Designing a nanobody against a phage gp6-like head-tail connector protein

The target, a phage gp6-like head-tail connector protein or one domain of it: MLEKIKLALRIDDDSLDEEIQDSIDAAKADLKLSGVVESKIVETDPLIIRAIKTFCKCEFSTDDKESERYKDSYEMIKNHLTLSIDYTTEVTL

The starting nanobody: QLQLVESGGGLVQAGGSMRLSCAASRNITNYVVGWHRQAPGKQRELVAKIGRLFISYADSVKGRFTISRDNTKNTVYLQMNSLKVEDTAVYYCAAVDTSTLELYWGQGTQVTVSS

The two are predicted to dock like this:
Amino acid sequence: MLEKIKLALRIDDDSLDEEIQDSIDAAKADLKLSGVVESKIVETDPLIIRAIKTFCKCEFSTDDKESERYKDSYEMIKNHLTLSIDYTTEVTL
Amino acid sequence: QLQLVESGGGLVQAGGSMRLSCAASRNITNYVVGWHRQAPGKQRELVAKIGRLFISYADSVKGRFTISRDNTKNTVYLQMNSLKVEDTAVYYCAAVDTSTLELYWGQGTQVTVSS
């Protein structure tokens, strides 16, 4: 996940790795607080990847208009996830 | 392991204001903390949340409610202004540890808005 986010942010050194990882962890915590079950917060799911990527782009953006667009996009993705039984129901065996 | 205690609920007239408090049993700097509410016969809904840098609100409360955090007191606040009858609910504090994803709930505080 960290390397995917670094690519999306166009950061190619390690100086921000802790801050980026903290943002990834905060995104996952936000999804869980909003009703996405932990078993569905997986780093291989394209929708989860897109949600985390969009969250991180919001936090690292220096342009207020761009940041607001990423926040709106993240909230839209999150609302979709929280209304879906696929993301609010625990994994079966 | 984390205990959350809500306070500040009660009866208020429509158009009034109220502040809820959520006292945590330890430091909450690395938590995402939110307020949920549940009206009778309805599902619990997230109304406000605060992380380290990111605050958000449900559309139904934007401009009326303000979430804030005092890490020196391990407390999260919900300032509720311009209260409406539809804001009547039990308000729950919830917190998610960003490192473990453990979710903790308070016991809730009743808010009743009379017309």

The site is a helical surface where target A29, L33 and F55 lie among charged residues. In the starting binder, V32 of CDR1 and V96, T98 and L101 of CDR3 gather around target A29, while framework H36 and L46 rest against target L33. In CDR2, K49 and R52 form salt bridges with target D30 and D22 respectively, and F54 lies against target F55, C58, K71 and Y74.

Numbering is sequential along each chain, and residues belong to the binder unless marked as the target's. All structures and binding effects here are model predictions, not experimental findings. Each design is built on the running best, and its changes carry forward only where stated.

Does S56H impair binding of the starting nanobody to the target?

Prediction: Yes, severely. The CDR2 serine only grazes target K71 and E75, and with histidine there is no reliable model of the complex. The ring may need more room than this position offers.

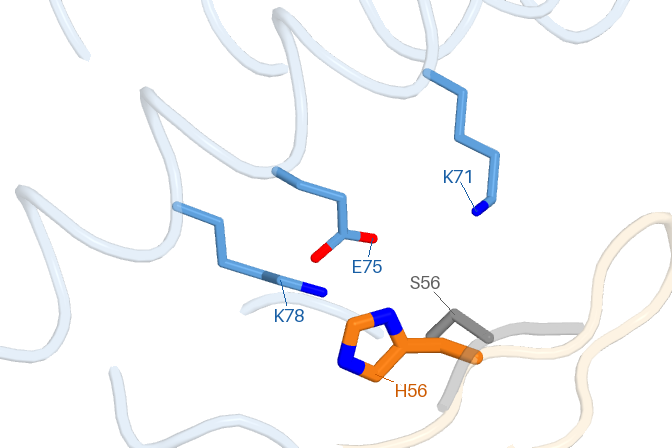
S56H with target K71, E75 and K78, showing the old side chain in gray, the new one in orange and target residues in blue. Only one of the repeated predictions is pictured each time, with dashes for its possible hydrogen bonds; only those that persist from model to model count as bonds in the text.

Is the L53K variant a stronger binder than the running best?

Prediction: Yes, stronger. In CDR2, leucine hardly reaches target E59, whereas lysine hydrogen-bonds to its backbone. A flexible side chain ending in an amine probably suits this acidic area. L53K carries forward.

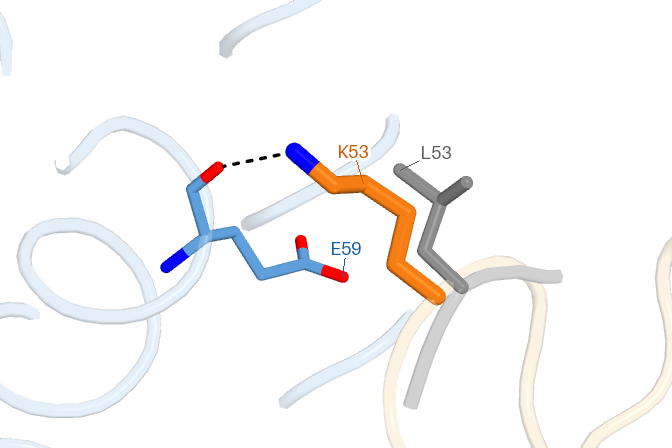
L53K with target E59.

Does S56R do anything to binding at all?

Prediction: Yes, it weakens it greatly. In the running best, serine hydrogen-bonds to target E75; arginine instead lies against the like-charged target K71. K53 gains a salt bridge to target E19, but R52 loses one to target E59 and L46 leaves target S34. The long side chain seems to unsettle the wider interface.

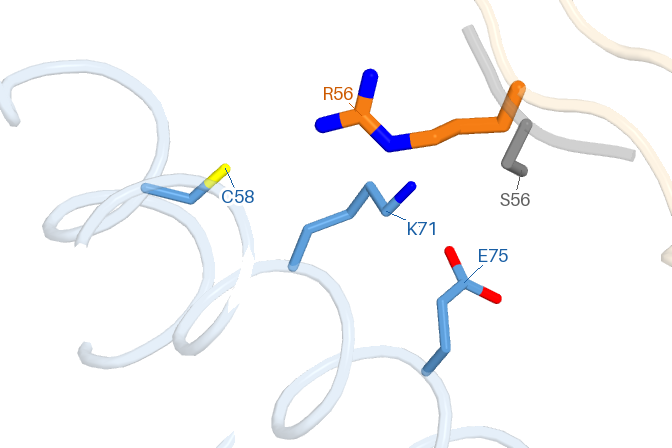
S56R with target C58, K71 and E75.

Does G34R/K53R/T98R impair binding?

Prediction: Yes, binding is badly impaired. Beforehand, G34 in CDR1 skims target L33, K53 bonds to the backbone of target E59, and T98 sits against target D25 and A29. With three arginines the binder cannot be placed with confidence, and no single change can be blamed.

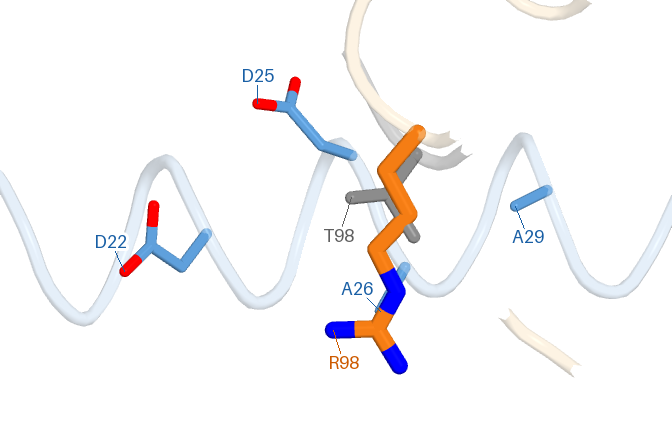
T98R overlaid on the earlier design's pose, with target D22, D25, A26 and A29.

Is F54Y/S56Y/L101Y a stronger binder than the running best?

Prediction: No, far weaker. Tyrosines replace the phenylalanine against target F55 and C58, the serine bonded to target E75, and the leucine against target K28, A29 and E38. No dependable arrangement emerges. Bulk at 56 could be enough to explain this, leaving the other two changes unjudged.

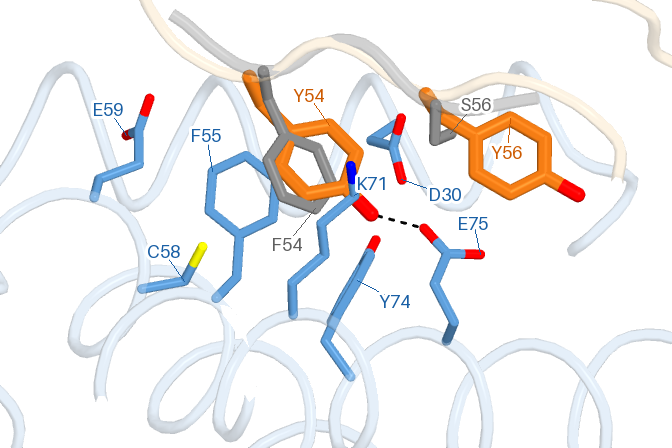
F54Y/S56Y with target D30, F55, C58, E59, K71, Y74 and E75.

Does T29I do anything to binding?

Prediction: Not really, it is about neutral. Neither side chain at this CDR1 position keeps in touch with the target. V32 picks up a contact with target L33, without evident benefit.

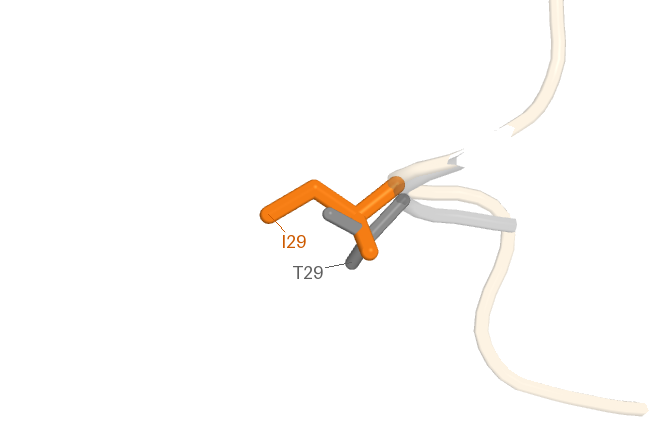
T29I, with no target residue near enough to draw.

Does I55T impair binding to the target?

Prediction: No, it improves binding. This CDR2 residue hydrogen-bonds to target K71 through its own backbone both before and after the change, and neighboring F54 loses contact with target Y74. The contacts do not explain the gain. I55T joins L53K in the running best.

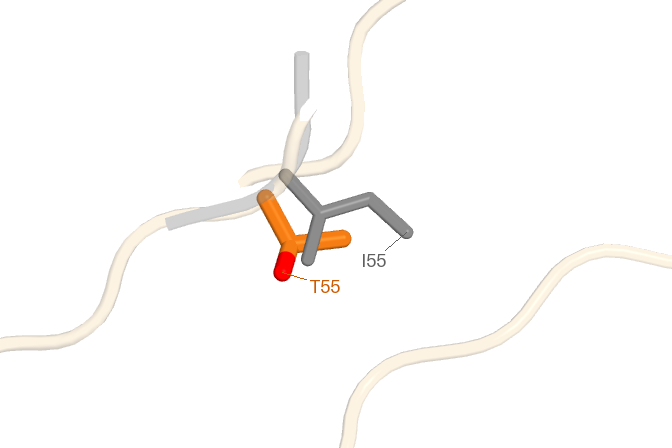
I55T, with no target residue near enough to draw.

With T55 now beside it, does S56H make a stronger binder than the running best?

Prediction: No, a much weaker one. Serine lightly touches target E75 and K78, and histidine presses more closely on target E75. Elsewhere, K49 gains target L33 and F54 gains target D30, while L46 loses target S34 and R52 loses target D22 and S23. As with arginine, accommodating a large residue appears to shift the binder.

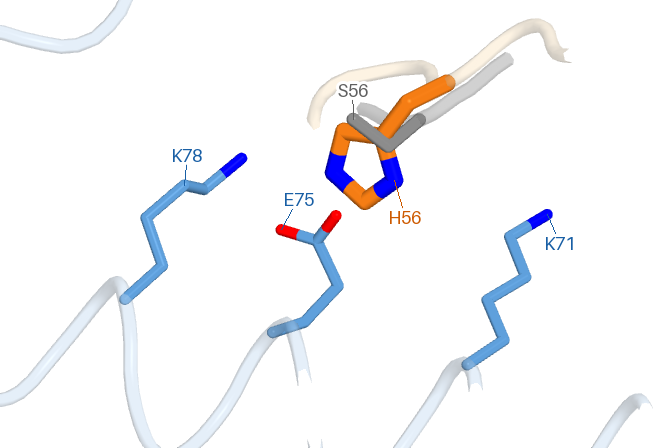
S56H with target K71, E75 and K78.

Does V33I/K53H/V96M do anything to binding at all?

Prediction: Yes, it weakens it sharply. In the running best, V33 of CDR1 brushes target L33, K53 forms a salt bridge with target E19 and leans on target E59, and V96 nestles against target A29, K32 and L33. The variant yields no trustworthy complex. Crowding and lost charge are both plausible causes, but cannot be separated here.

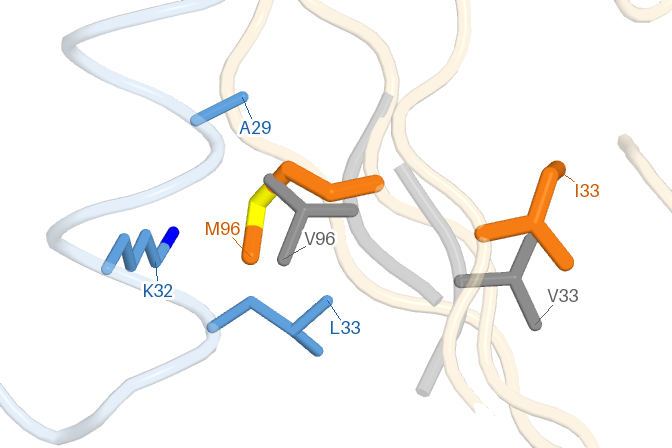
V33I/V96M with target A29, K32 and L33.

Does V32W/F54E/S56Y impair binding?

Prediction: Yes, heavily. A large ring replaces the valine against target A29, an acid replaces the phenylalanine beside target F55 and E59, and position 56 grows near target E75 and K78. Any of these could account for the lack of a convincing bound structure.

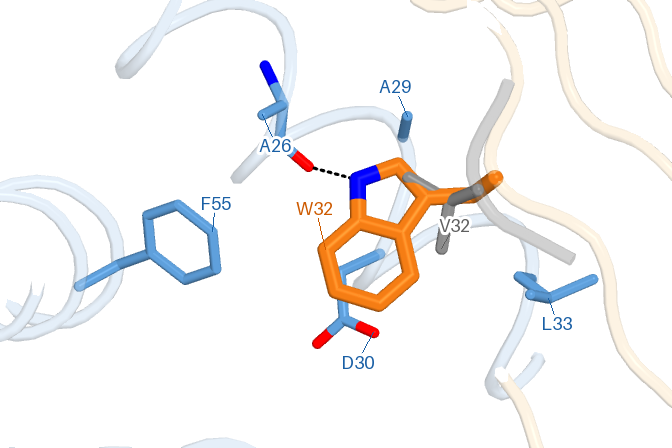
V32W with target A26, A29, D30, L33 and F55.

Is G34D/K49R/S56I a stronger binder than the running best?

Prediction: No, far weaker. G34 and S56 are small residues that only just meet the target, while K49 holds a salt bridge to target D30. Arginine keeps that charge, but aspartate brings an acid near the nonpolar target L33, and isoleucine enlarges position 56. The variant's placement is too uncertain to show which matters.

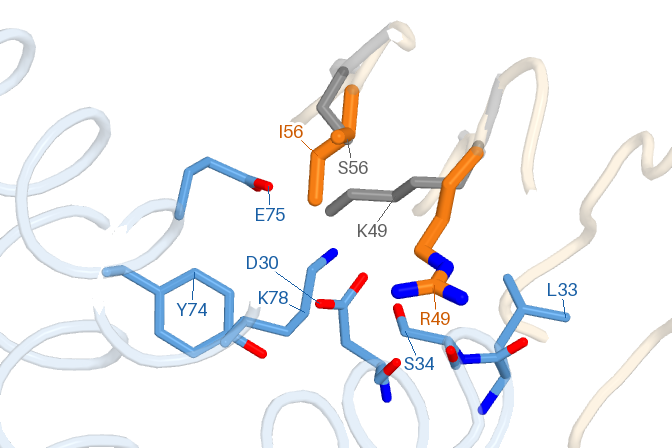
K49R/S56I overlaid on the earlier design's pose, with target D30, L33, S34, Y74, E75 and K78.

Does K53R alone do anything to binding?

Prediction: Yes, it weakens it. Lysine's salt bridge to target E19 and contact with target E59 give way to glancing touches on target E19, D22 and E59. R52 also loses its hold on target D22, S23 and E59. Since the charge is unchanged, the broader tip of arginine probably fits less well.

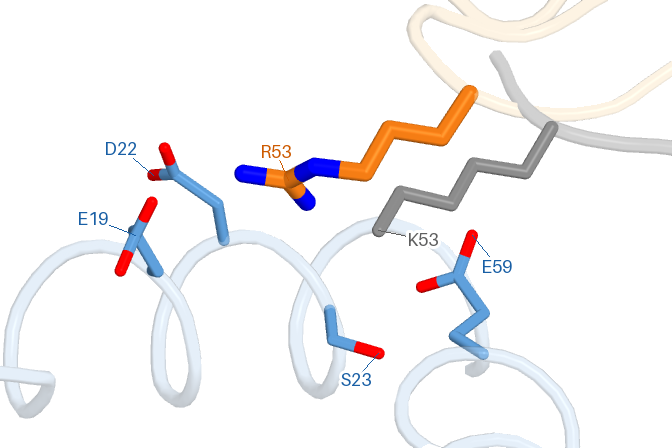
K53R with target E19, D22, S23 and E59.

Does L101H impair binding of this binder to the target?

Prediction: Yes, binding is impaired. Histidine keeps leucine's contacts with target K28 and A29 and its backbone hydrogen bond to target K32. It adds hydrogen bonds to target E38 and the backbone of target D25, although T98 loses target D25. The new bonds may not repay the cost of stripping water from a polar ring.

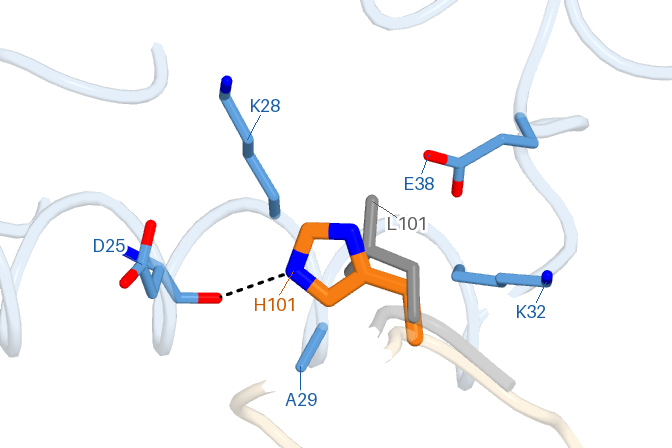
L101H with target D25, K28, A29, K32 and E38.

Is the R52A variant a stronger binder than the running best?

Prediction: No, weaker. Arginine lies along target D22 and S23 and forms a salt bridge with target E59, while alanine makes no lasting contact. This acidic patch seems to favor a long, positive side chain.

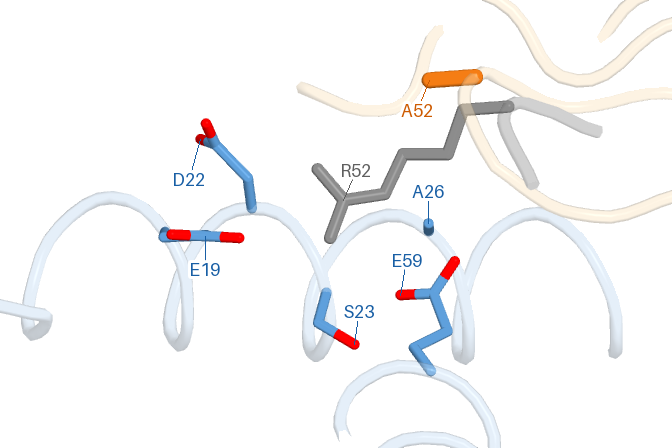
R52A with target E19, D22, S23, A26 and E59.

Does F54M do anything to binding at all?

Prediction: Yes, it strengthens it. Both side chains contact target F55, C58 and K71, but methionine trades target E59 for target Y74. A flexible nonpolar chain may follow this partly hydrophobic surface better than a rigid ring. F54M carries forward with L53K/I55T.

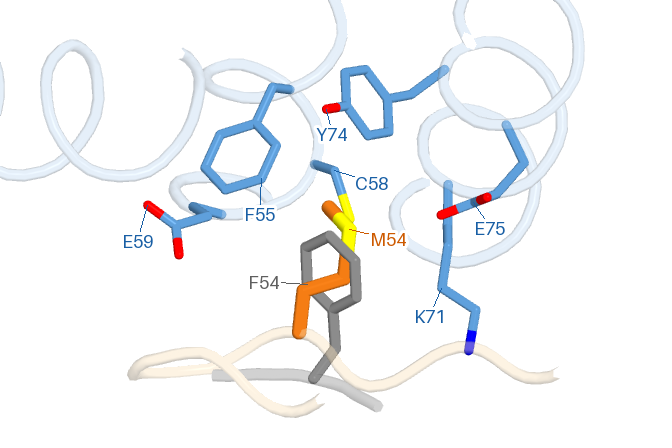
F54M with target F55, C58, E59, K71, Y74 and E75.

Does D97S impair binding?

Prediction: No, binding is left about intact. This CDR3 aspartate has no consistent partner on the target. Serine just reaches target A29 as T98 loses contact with it, so the interface changes little.

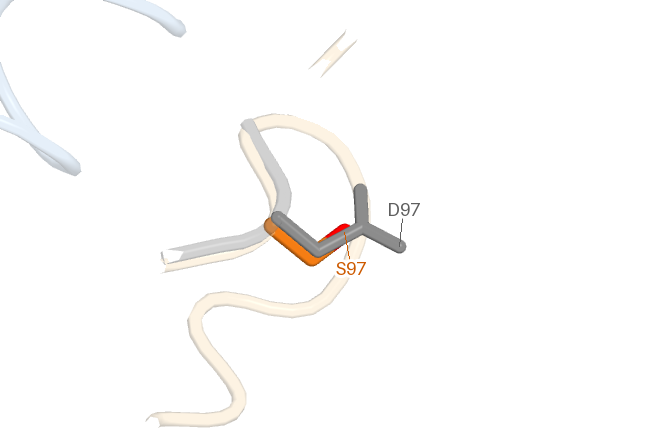
D97S, with no target residue near enough to draw.

Is V96M alone a stronger binder than the running best?

Prediction: No, much weaker. Valine fits against target A29, K32 and L33, whereas methionine leaves the binder without a reliable placement. Both are nonpolar, which suggests that this spot needs a compact shape.

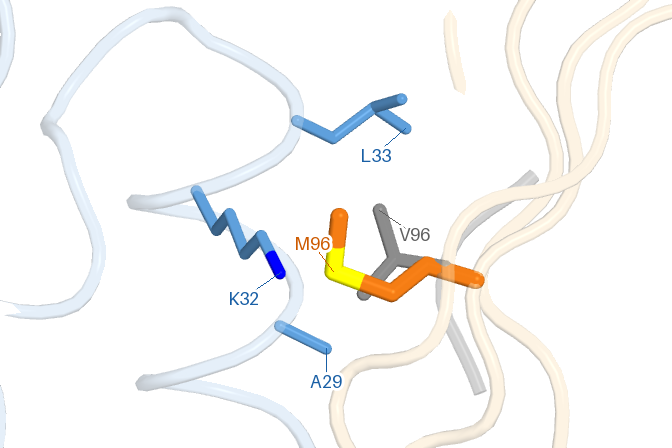
V96M with target A29, K32 and L33.

Does R52K/S56G/D97S do anything to binding?

Prediction: Yes, it strengthens it. K52 gives up arginine's salt bridge to target E59 and only grazes target D22. G56 loses serine's hydrogen bond to target E75 and skims target K71, while S97 brushes target A29. These sparser contacts do not explain the gain. D97S is neutral alone, which points toward the CDR2 changes without isolating either: lysine keeps the charge, and glycine may let the loop relax. All three carry forward.

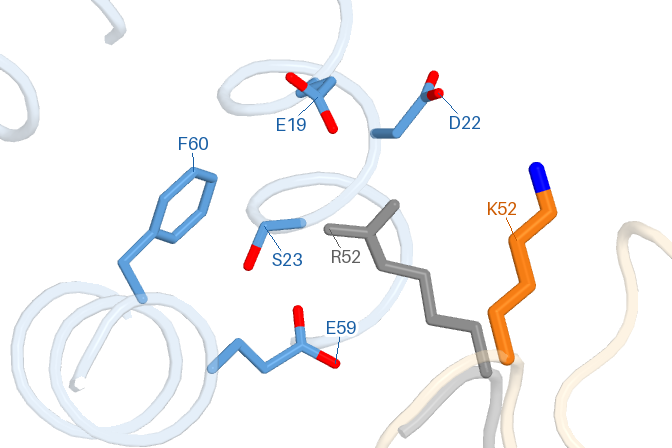
R52K with target E19, D22, S23, E59 and F60.

Does A94M impair binding to the target?

Prediction: Yes, binding is impaired. Alanine, at the base of CDR3, scarcely meets target L33. Methionine rests against it, as K49 now does too, and L103 reaches target K32. The added contacts do not account for the loss, though the larger residue may strain the fit.

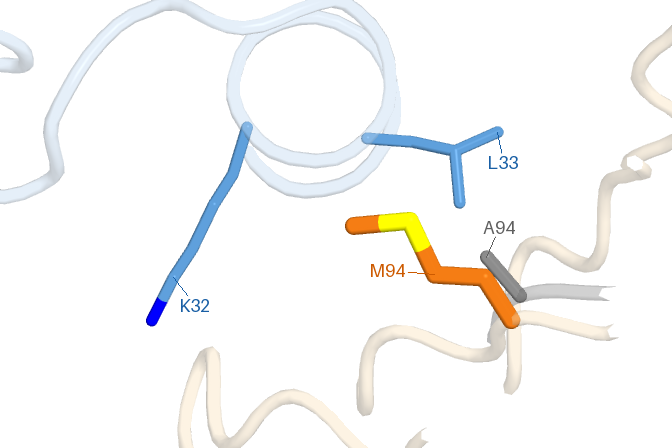
A94M with target K32 and L33.

The best design overall carries R52K/L53K/F54M/I55T/S56G/D97S. Its interface is modelled with confidence, and it is predicted to bind far better than the starting nanobody.

Its sequence: QLQLVESGGGLVQAGGSMRLSCAASRNITNYVVGWHRQAPGKQRELVAKIGKKMTGYADSVKGRFTISRDNTKNTVYLQMNSLKVEDTAVYYCAAVSTSTLELYWGQGTQVTVSS

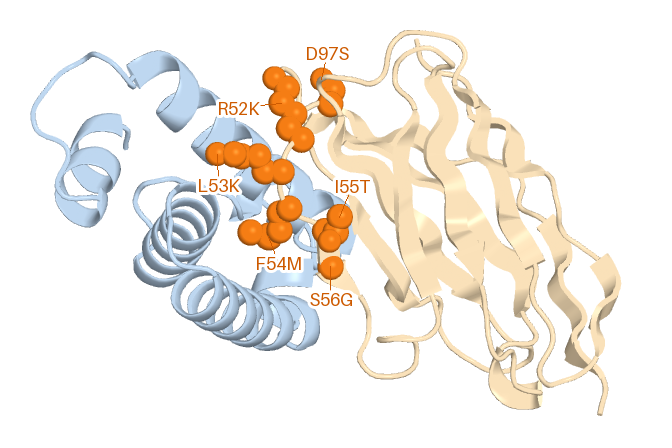
The whole final complex, with the target in pale blue, the binder in pale orange and side chains that differ from the start as orange spheres.

The predictions favor a binder that covers target A29 and L33 with modestly sized, mostly nonpolar side chains. V32, L46, V96, T98 and L101 carry this part of the interface, with H36 hydrogen-bonding to the backbone of target L33. In CDR2, they favor lysine at 53 beside target E59, methionine at 54 against target F55 and C58, and threonine at 55, whose backbone bonds to target K71. The best design also keeps a positive residue at 52, along with K49, which forms salt bridges to target D30 and E75.

They argue against bulky residues at 56, where only serine and glycine appear in favorable designs, and against methionine at 94 or 96, histidine at 101, alanine at 52 and arginine at 53. On this target, a side chain's size and shape appear to matter more to predicted binding than the contacts it adds.